The target is the DNA mismatch repair protein MutT from Pseudomonas.

Target sequence: MEFTRDRFNGIIVNASSLPNDPQALQDAVDALVILIENERLALAWVTLPISNAQSIPIFTAAGFSFHSCLTDQLTLVRRPLDQVFVPFIPTHTVGAGAIVINEAGELLVVKERGTQGFKLPGGHVDNAERIQDSIEREVLEETGIESKF

Starting binder: MSRYRWIKIPRSVIEFFERKKERYGPRNPRAREGYERILEYLRANYDSNAPDPEIFDPDIGLFAVAVLKER

Predicted complex (target, then binder):
Amino acid sequence: MEFTRDRFNGIIVNASSLPNDPQALQDAVDALVILIENERLALAWVTLPISNAQSIPIFTAAGFSFHSCLTDQLTLVRRPLDQVFVPFIPTHTVGAGAIVINEAGELLVVKERGTQGFKLPGGHVDNAERIQDSIEREVLEETGIESKF
Amino acid sequence: MSRYRWIKIPRSVIEFFERKKERYGPRNPRAREGYERILEYLRANYDSNAPDPEIFDPDIGLFAVAVLKER
């Protein structure tokens, strides 16, 4: 069973390296748990494709929990303490647009490549970014104009 | 250089936000209030003689007023 180490005292298990034999898989997962505990690893991750779905009970019995599920894969995570932060993947994105009016009462608009018309400055809010900061950032990026929410 | 412009506020911009308020406001009082504030700001600067350029809607659902930064 192969894995890579990350810089946050954790590991990512390579699902393609998992044994197909149930007993061999059980032995490999048992050894993994010993390694995690001996090295005091913060997190351990595995992403199982549907073809490895029979492996799920072995990992959950070893203390892995469900983290995220896509149509064709399931990510499991093992953590020793509840207070360890576990990253999540957002299911939605937020778009934010700016209304900027100058002292002459004129509205700021931008022309997007490949369109005939104009739009208000804006785009998707970045991960962990405040909407206020996104508005200011998008205006600056698209026009070079500094603004404040 | 021609990527952005300052335009006089035409009727089509006002109507755009009126449609947003009509669509989202009945189910969300905070959204309705937000659109009312935006419309108040736009109407105070509206120019009935302004050219009416096509405004492309890239399907953004959240809008906020931002002011120019002083030097």

All structures here are computed, as is every judgement that a mutation strengthens, weakens or preserves binding; nothing was measured.

The first variant, I55P with A66V, is expected to leave affinity about where it was. In a binder loop, V66 keeps alanine's backbone hydrogen bond to target I99, adds one to G97 and reaches the hydrophobic I135 and F149. P55 gains a backbone bond to target F118. However, binder L62 loses its bond to G97, and binder I9 and N45 leave target I101, so gains and losses may cancel. The starting design remains the incumbent.

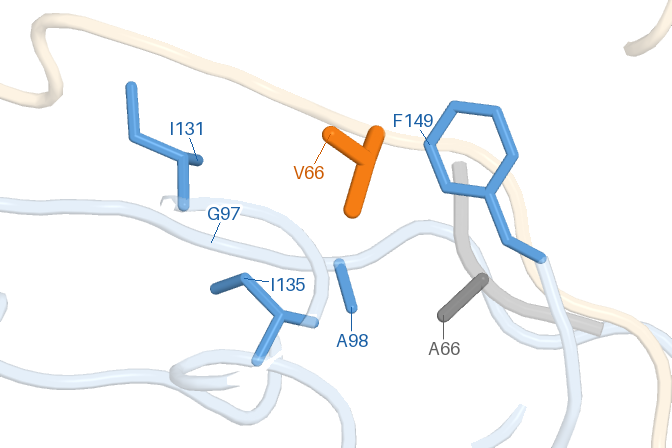
A66V near target G97, I135 and F149, with the old binder laid onto the new pose, the old side chain gray, the new one orange and target residues blue. Throughout, dashed lines are the polar contacts of just the one model drawn; only those that persist from model to model count as bonds in the text.

K20L, Y41V and A66I together make binding less likely, by the model. The binder shifts, and I66 loses the backbone bond to target I99. On the second helix, the small V41 gives up tyrosine's packing against target I99 and I101, while binder position 20 has no lasting contact in either form. Any of the three could contribute, and none is kept.

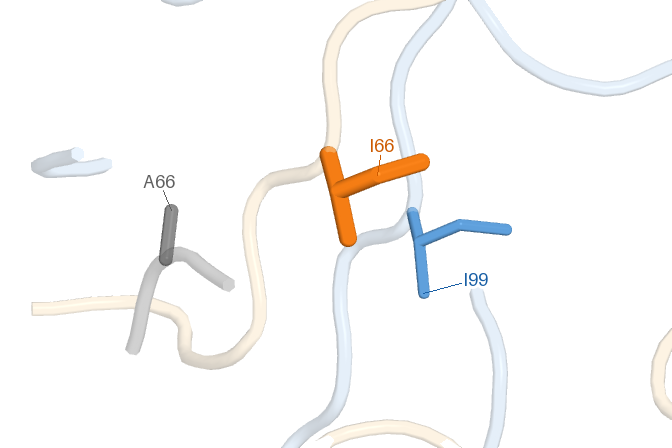
A66I beside target I99, with the old binder laid onto the new pose.

The combination K8S, P58E and A64Y is expected to reduce affinity. On the binder's second strand, Y64 retains the backbone bonds to target G97 and I99 and extends its packing from I135 and F149 to I131, but binder L62 comes away from target A96. S8 largely loses lysine's contact with target E106, and E58 finds no steady partner. The polar-tipped ring may suit this hydrophobic patch poorly, though its effect is not isolated.

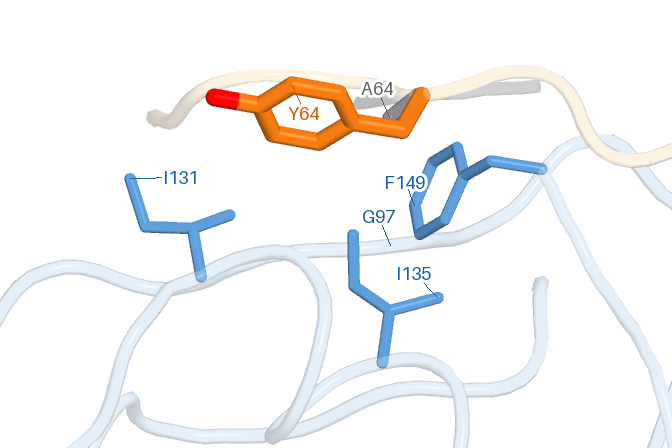
A64Y among target G97, I131, I135 and F149.

With K8A, L68Y and K69N, the model finds binding less likely and cannot place the binder reliably. In the incumbent, K8 lies against target E106, L68 against V100 and N102, and K69 makes a backbone bond to E146. Disturbing the first strand and the C-terminal loop together may be too much, but there are no dependable new contacts to show it.

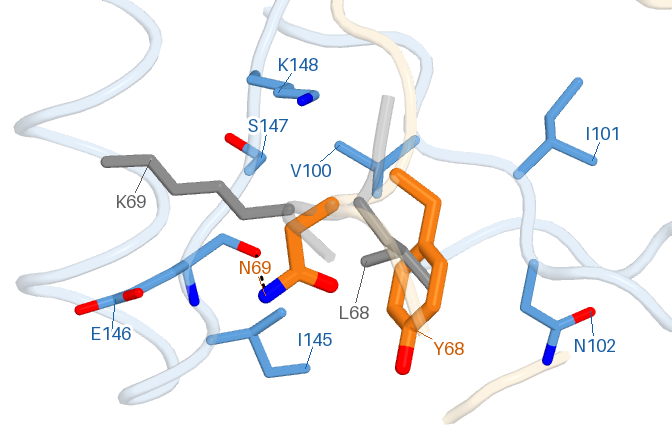
L68Y and K69N near target V100, N102 and E146.

Reduced affinity is expected from R3S, R5I and A66Q. The first-strand backbone bonds from positions 3 and 5 to target K111 and V109 survive, and Q66 adds hydrogen bonds to target S147 and the K148 backbone. Against that, binder Y4, N45 and L62 lose packing with target I145, I101 and A96, respectively. The new polar contacts perhaps fail to repay those losses.

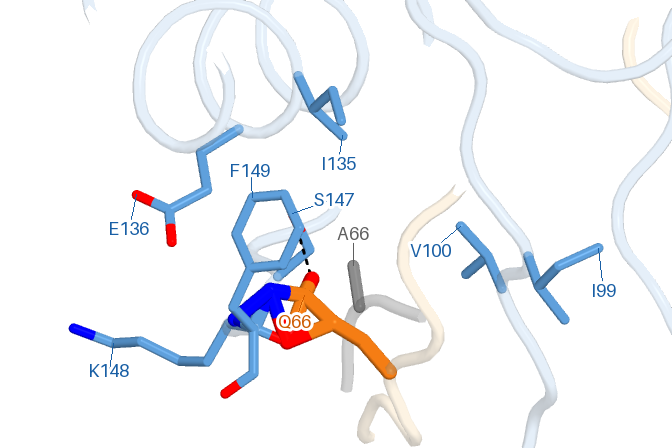
A66Q beside target I99, S147, K148 and F149.

Pairing Y4W with K69A leaves the binder less likely to bind, by the model. W4 adds target V110 to tyrosine's contacts with L108, T143 and I145. A69, however, loses the backbone bond to target E146, and bonds from binder V67 to K148 and from L62 and A64 to G97 also vanish. A loosened C-terminal segment plausibly outweighs the larger ring's gain.

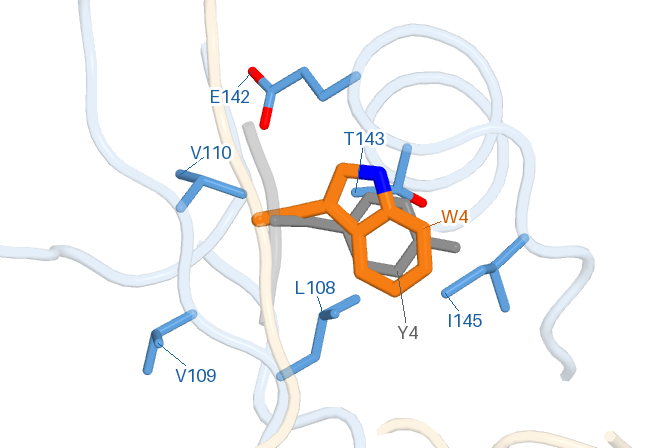
Y4W against target L108, V110, T143 and I145.

E54D and I60F are expected to enhance affinity. In the loop before the second strand, I60 rests only on target A96, whereas F60 spreads across G95, A96, G97, L120 and G122. Glycines leave the backbone exposed, offering a surface that suits a flat ring. D54 keeps the backbone bond to target F118, and binder I55 and F56 now pack there too. The ring is the likelier cause, and both mutations pass into the new incumbent.

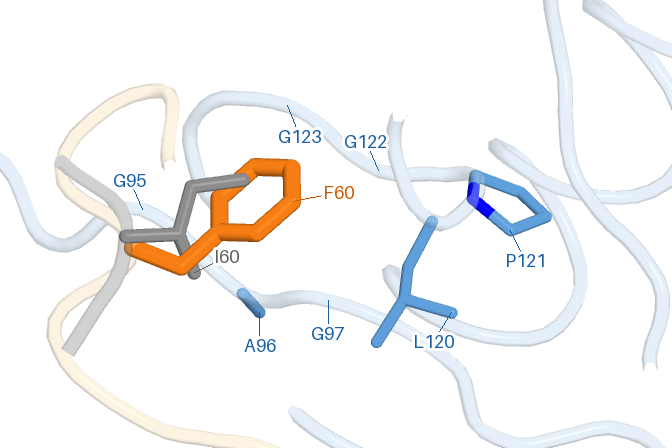
I60F over target G95, A96, G97, L120 and G122.

A variant with M1F and F60L is far less likely to bind, by the model. L60 abandons the glycine-rich surface and only grazes target L120, while binder I9, F17 and Y41 lose hydrophobic contacts. The N-terminal residue is marginal to the interface in either form, which suggests that losing the ring at 60 does the damage. F60 stays.

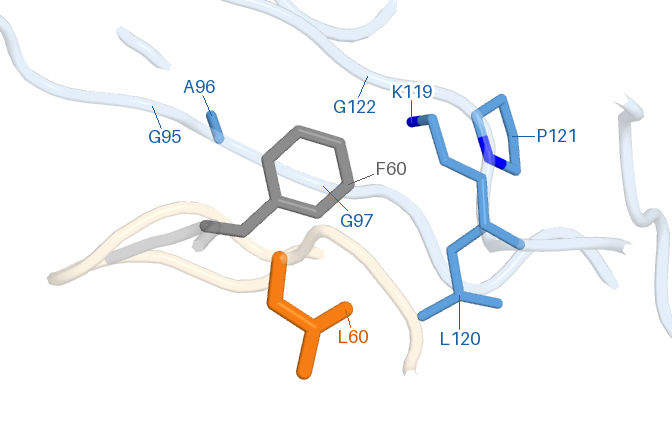
F60L near target G95, A96, G97, L120 and G122.

On the first strand, R5Q and I7F are expected to reduce affinity. Q5 preserves arginine's contacts with target V109 and F118. F7 keeps its backbone bond to target L107 but trades packing there for F118, and binder D54 loses its bond to F118. The ring may intrude where the binder's loop docks.

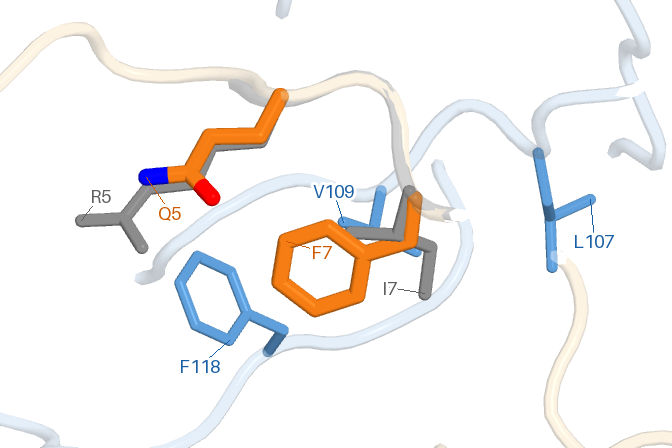
I7F and R5Q beside target L107, V109 and F118.

Combining R5Q, F17N and L68A makes binding far less likely, by the model, and yields no trustworthy complex. F17, on the first helix, normally covers target I99 and L120, and L68 meets V100 and N102. Since Q5 held its contacts in the previous variant, the removal of these hydrophobic side chains is the stronger suspect.

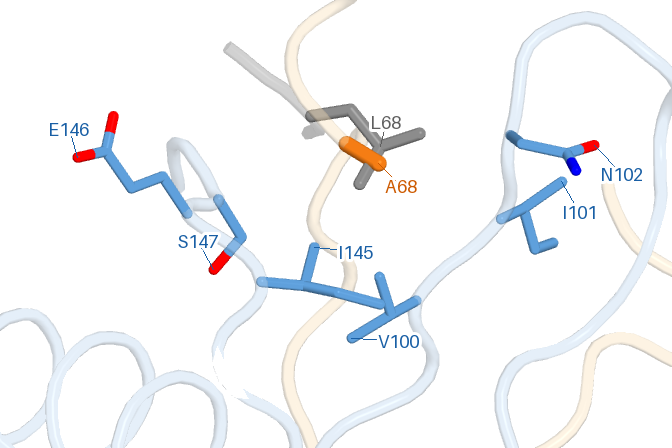
L68A near target V100, N102 and I145.

Next come Y4I and the reversion D54E, which are expected to reduce affinity. I4 retains target T143 but loses L108 and I145, probably for lack of tyrosine's reach. E54 still touches target F118, although the backbone bond passes to binder I55, and binder I7 and F17 lose packing with target L107 and L120. The incumbent stands.

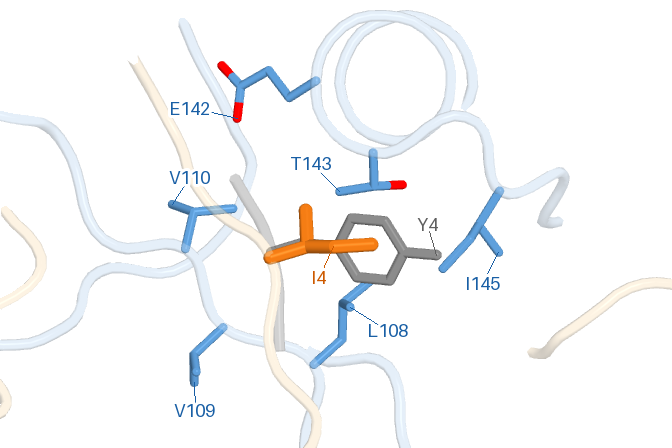
Y4I beside target L108, T143 and I145.

The model rates a variant bearing Y41R and V65I as more likely to bind. The local contacts do not explain why: R41 surrenders tyrosine's packing with target I99 and I101, and I65, like valine, only brushes I99 and F149. Farther away, the loop resettles, with binder I55 bonding to the target F118 backbone and F56 reaching L120. Both mutations are carried forward.

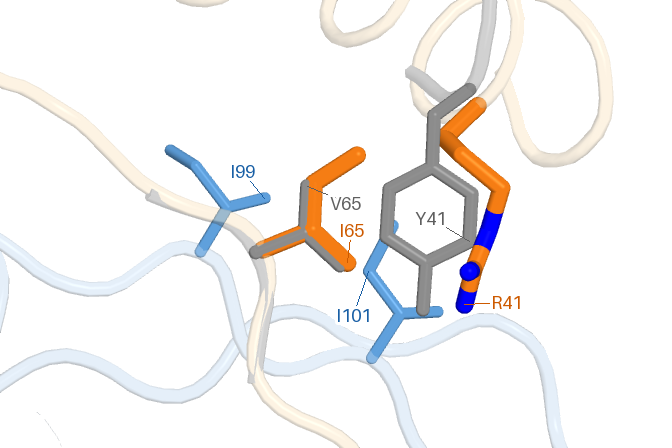
Y41R and V65I with target I99 and I101.

For F63Y and A64L, the expectation is enhanced affinity. L64 keeps the strand's bonds to target G97 and I99 and adds I131 to its packing with I135 and F149. Y63 stays against target L120 but loses G97. Tyrosine at 64 reached the same residues in a poorer variant, so leucine's shape and nonpolar character may matter more than reach. This becomes the incumbent.

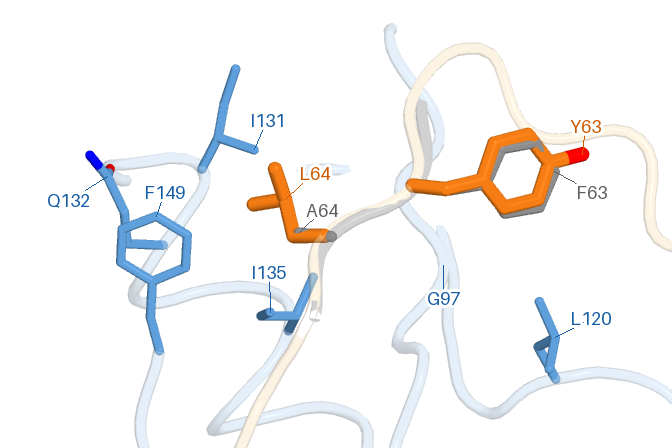
A64L and F63Y among target G97, L120, I131, I135 and F149.

Introducing R5V and W6K is expected to reduce affinity. V5 preserves the contacts with target V109 and F118. W6, in contrast, spans target V100, I101, N102, E106, L107, L108 and I145, and lysine retains only E106. A nearby opposite charge seems a poor substitute for that broad, largely nonpolar coverage.

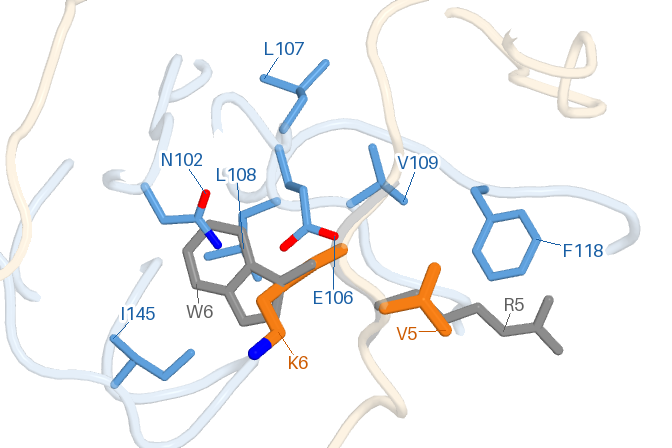
W6K and R5V near target E106, L107, L108, V109 and F118.

I55L, F56R and V67R make binding more likely, by the model. R56 exchanges packing with target L120 for a salt bridge to E112 and a backbone bond to F118, while L55 moves from G117 and F118 to K119. R67 keeps the backbone bond to target K148 without valine's packing. The salt bridge is a plausible, though unisolated, cause, and all three join the incumbent.

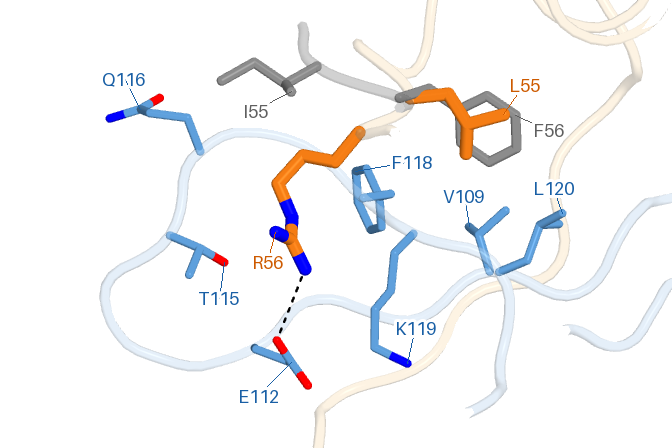
F56R and I55L beside target E112, F118 and K119.

Affinity is expected to fall with I65V and L68D. Position 65 has only glancing contacts either way, but D68 loses leucine's hold on target V100 and N102. A short, charged side chain probably fits badly against valine, although the reversion at 65 may also count.

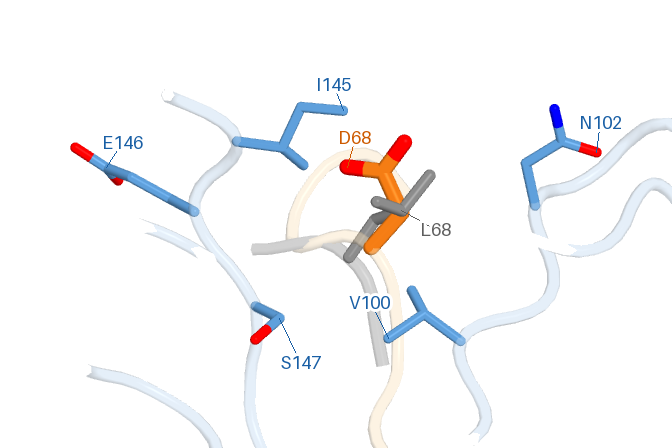
L68D near target V100, N102 and I145.

R3S, R67F and L68I leave binding about as likely as before, by the model. S3 and F67 preserve the backbone bonds to target K111 and K148, which need no particular side chain. I68 keeps target V100 and N102 and adds I145, consistent with a preference for aliphatic residues here. The incumbent is unchanged.

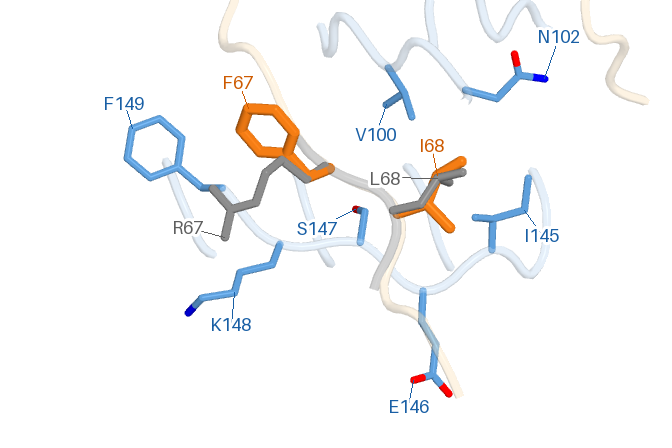
L68I and R67F near target V100, N102, I145 and K148.

The best design overall carries Y41R, E54D, I55L, F56R, I60F, F63Y, A64L, V65I and V67R. By the model, it is far more likely to bind than the start, and its interface is predicted with confidence.

Final binder: MSRYRWIKIPRSVIEFFERKKERYGPRNPRAREGYERILERLRANYDSNAPDPDLRDPDFGLYLIARLKER

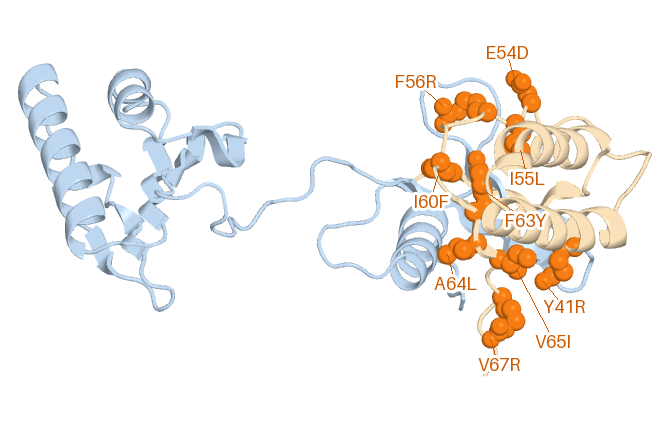
The whole final complex, with the target pale blue, the binder pale orange and side chains that differ from the start as orange spheres.

The predictions favor a binder that pairs backbone to backbone with the target: positions 3, 5 and 7 with K111, V109 and L107, positions 61 to 66 with G95, G97 and I99, and positions 67 and 69 with K148 and E146. On that frame, they favor tryptophan at 6 across the V100 and L108 surface, phenylalanine at 60 over the glycines, and leucine at 64 against I131, I135 and F149. Tyrosine at 4, isoleucine at 7, phenylalanine at 17 and leucine or isoleucine at 68 supply further packing, and arginine at 56 complements target E112. Positions 3 and 67 appear tolerant.

The predictions argue against aliphatic replacements at 4 or 60, polar ones at 6 or 17, small, charged or aromatic residues at 68, and added bulk that comes with lost backbone bonds. Because every variant combines mutations, these residue preferences remain inferences.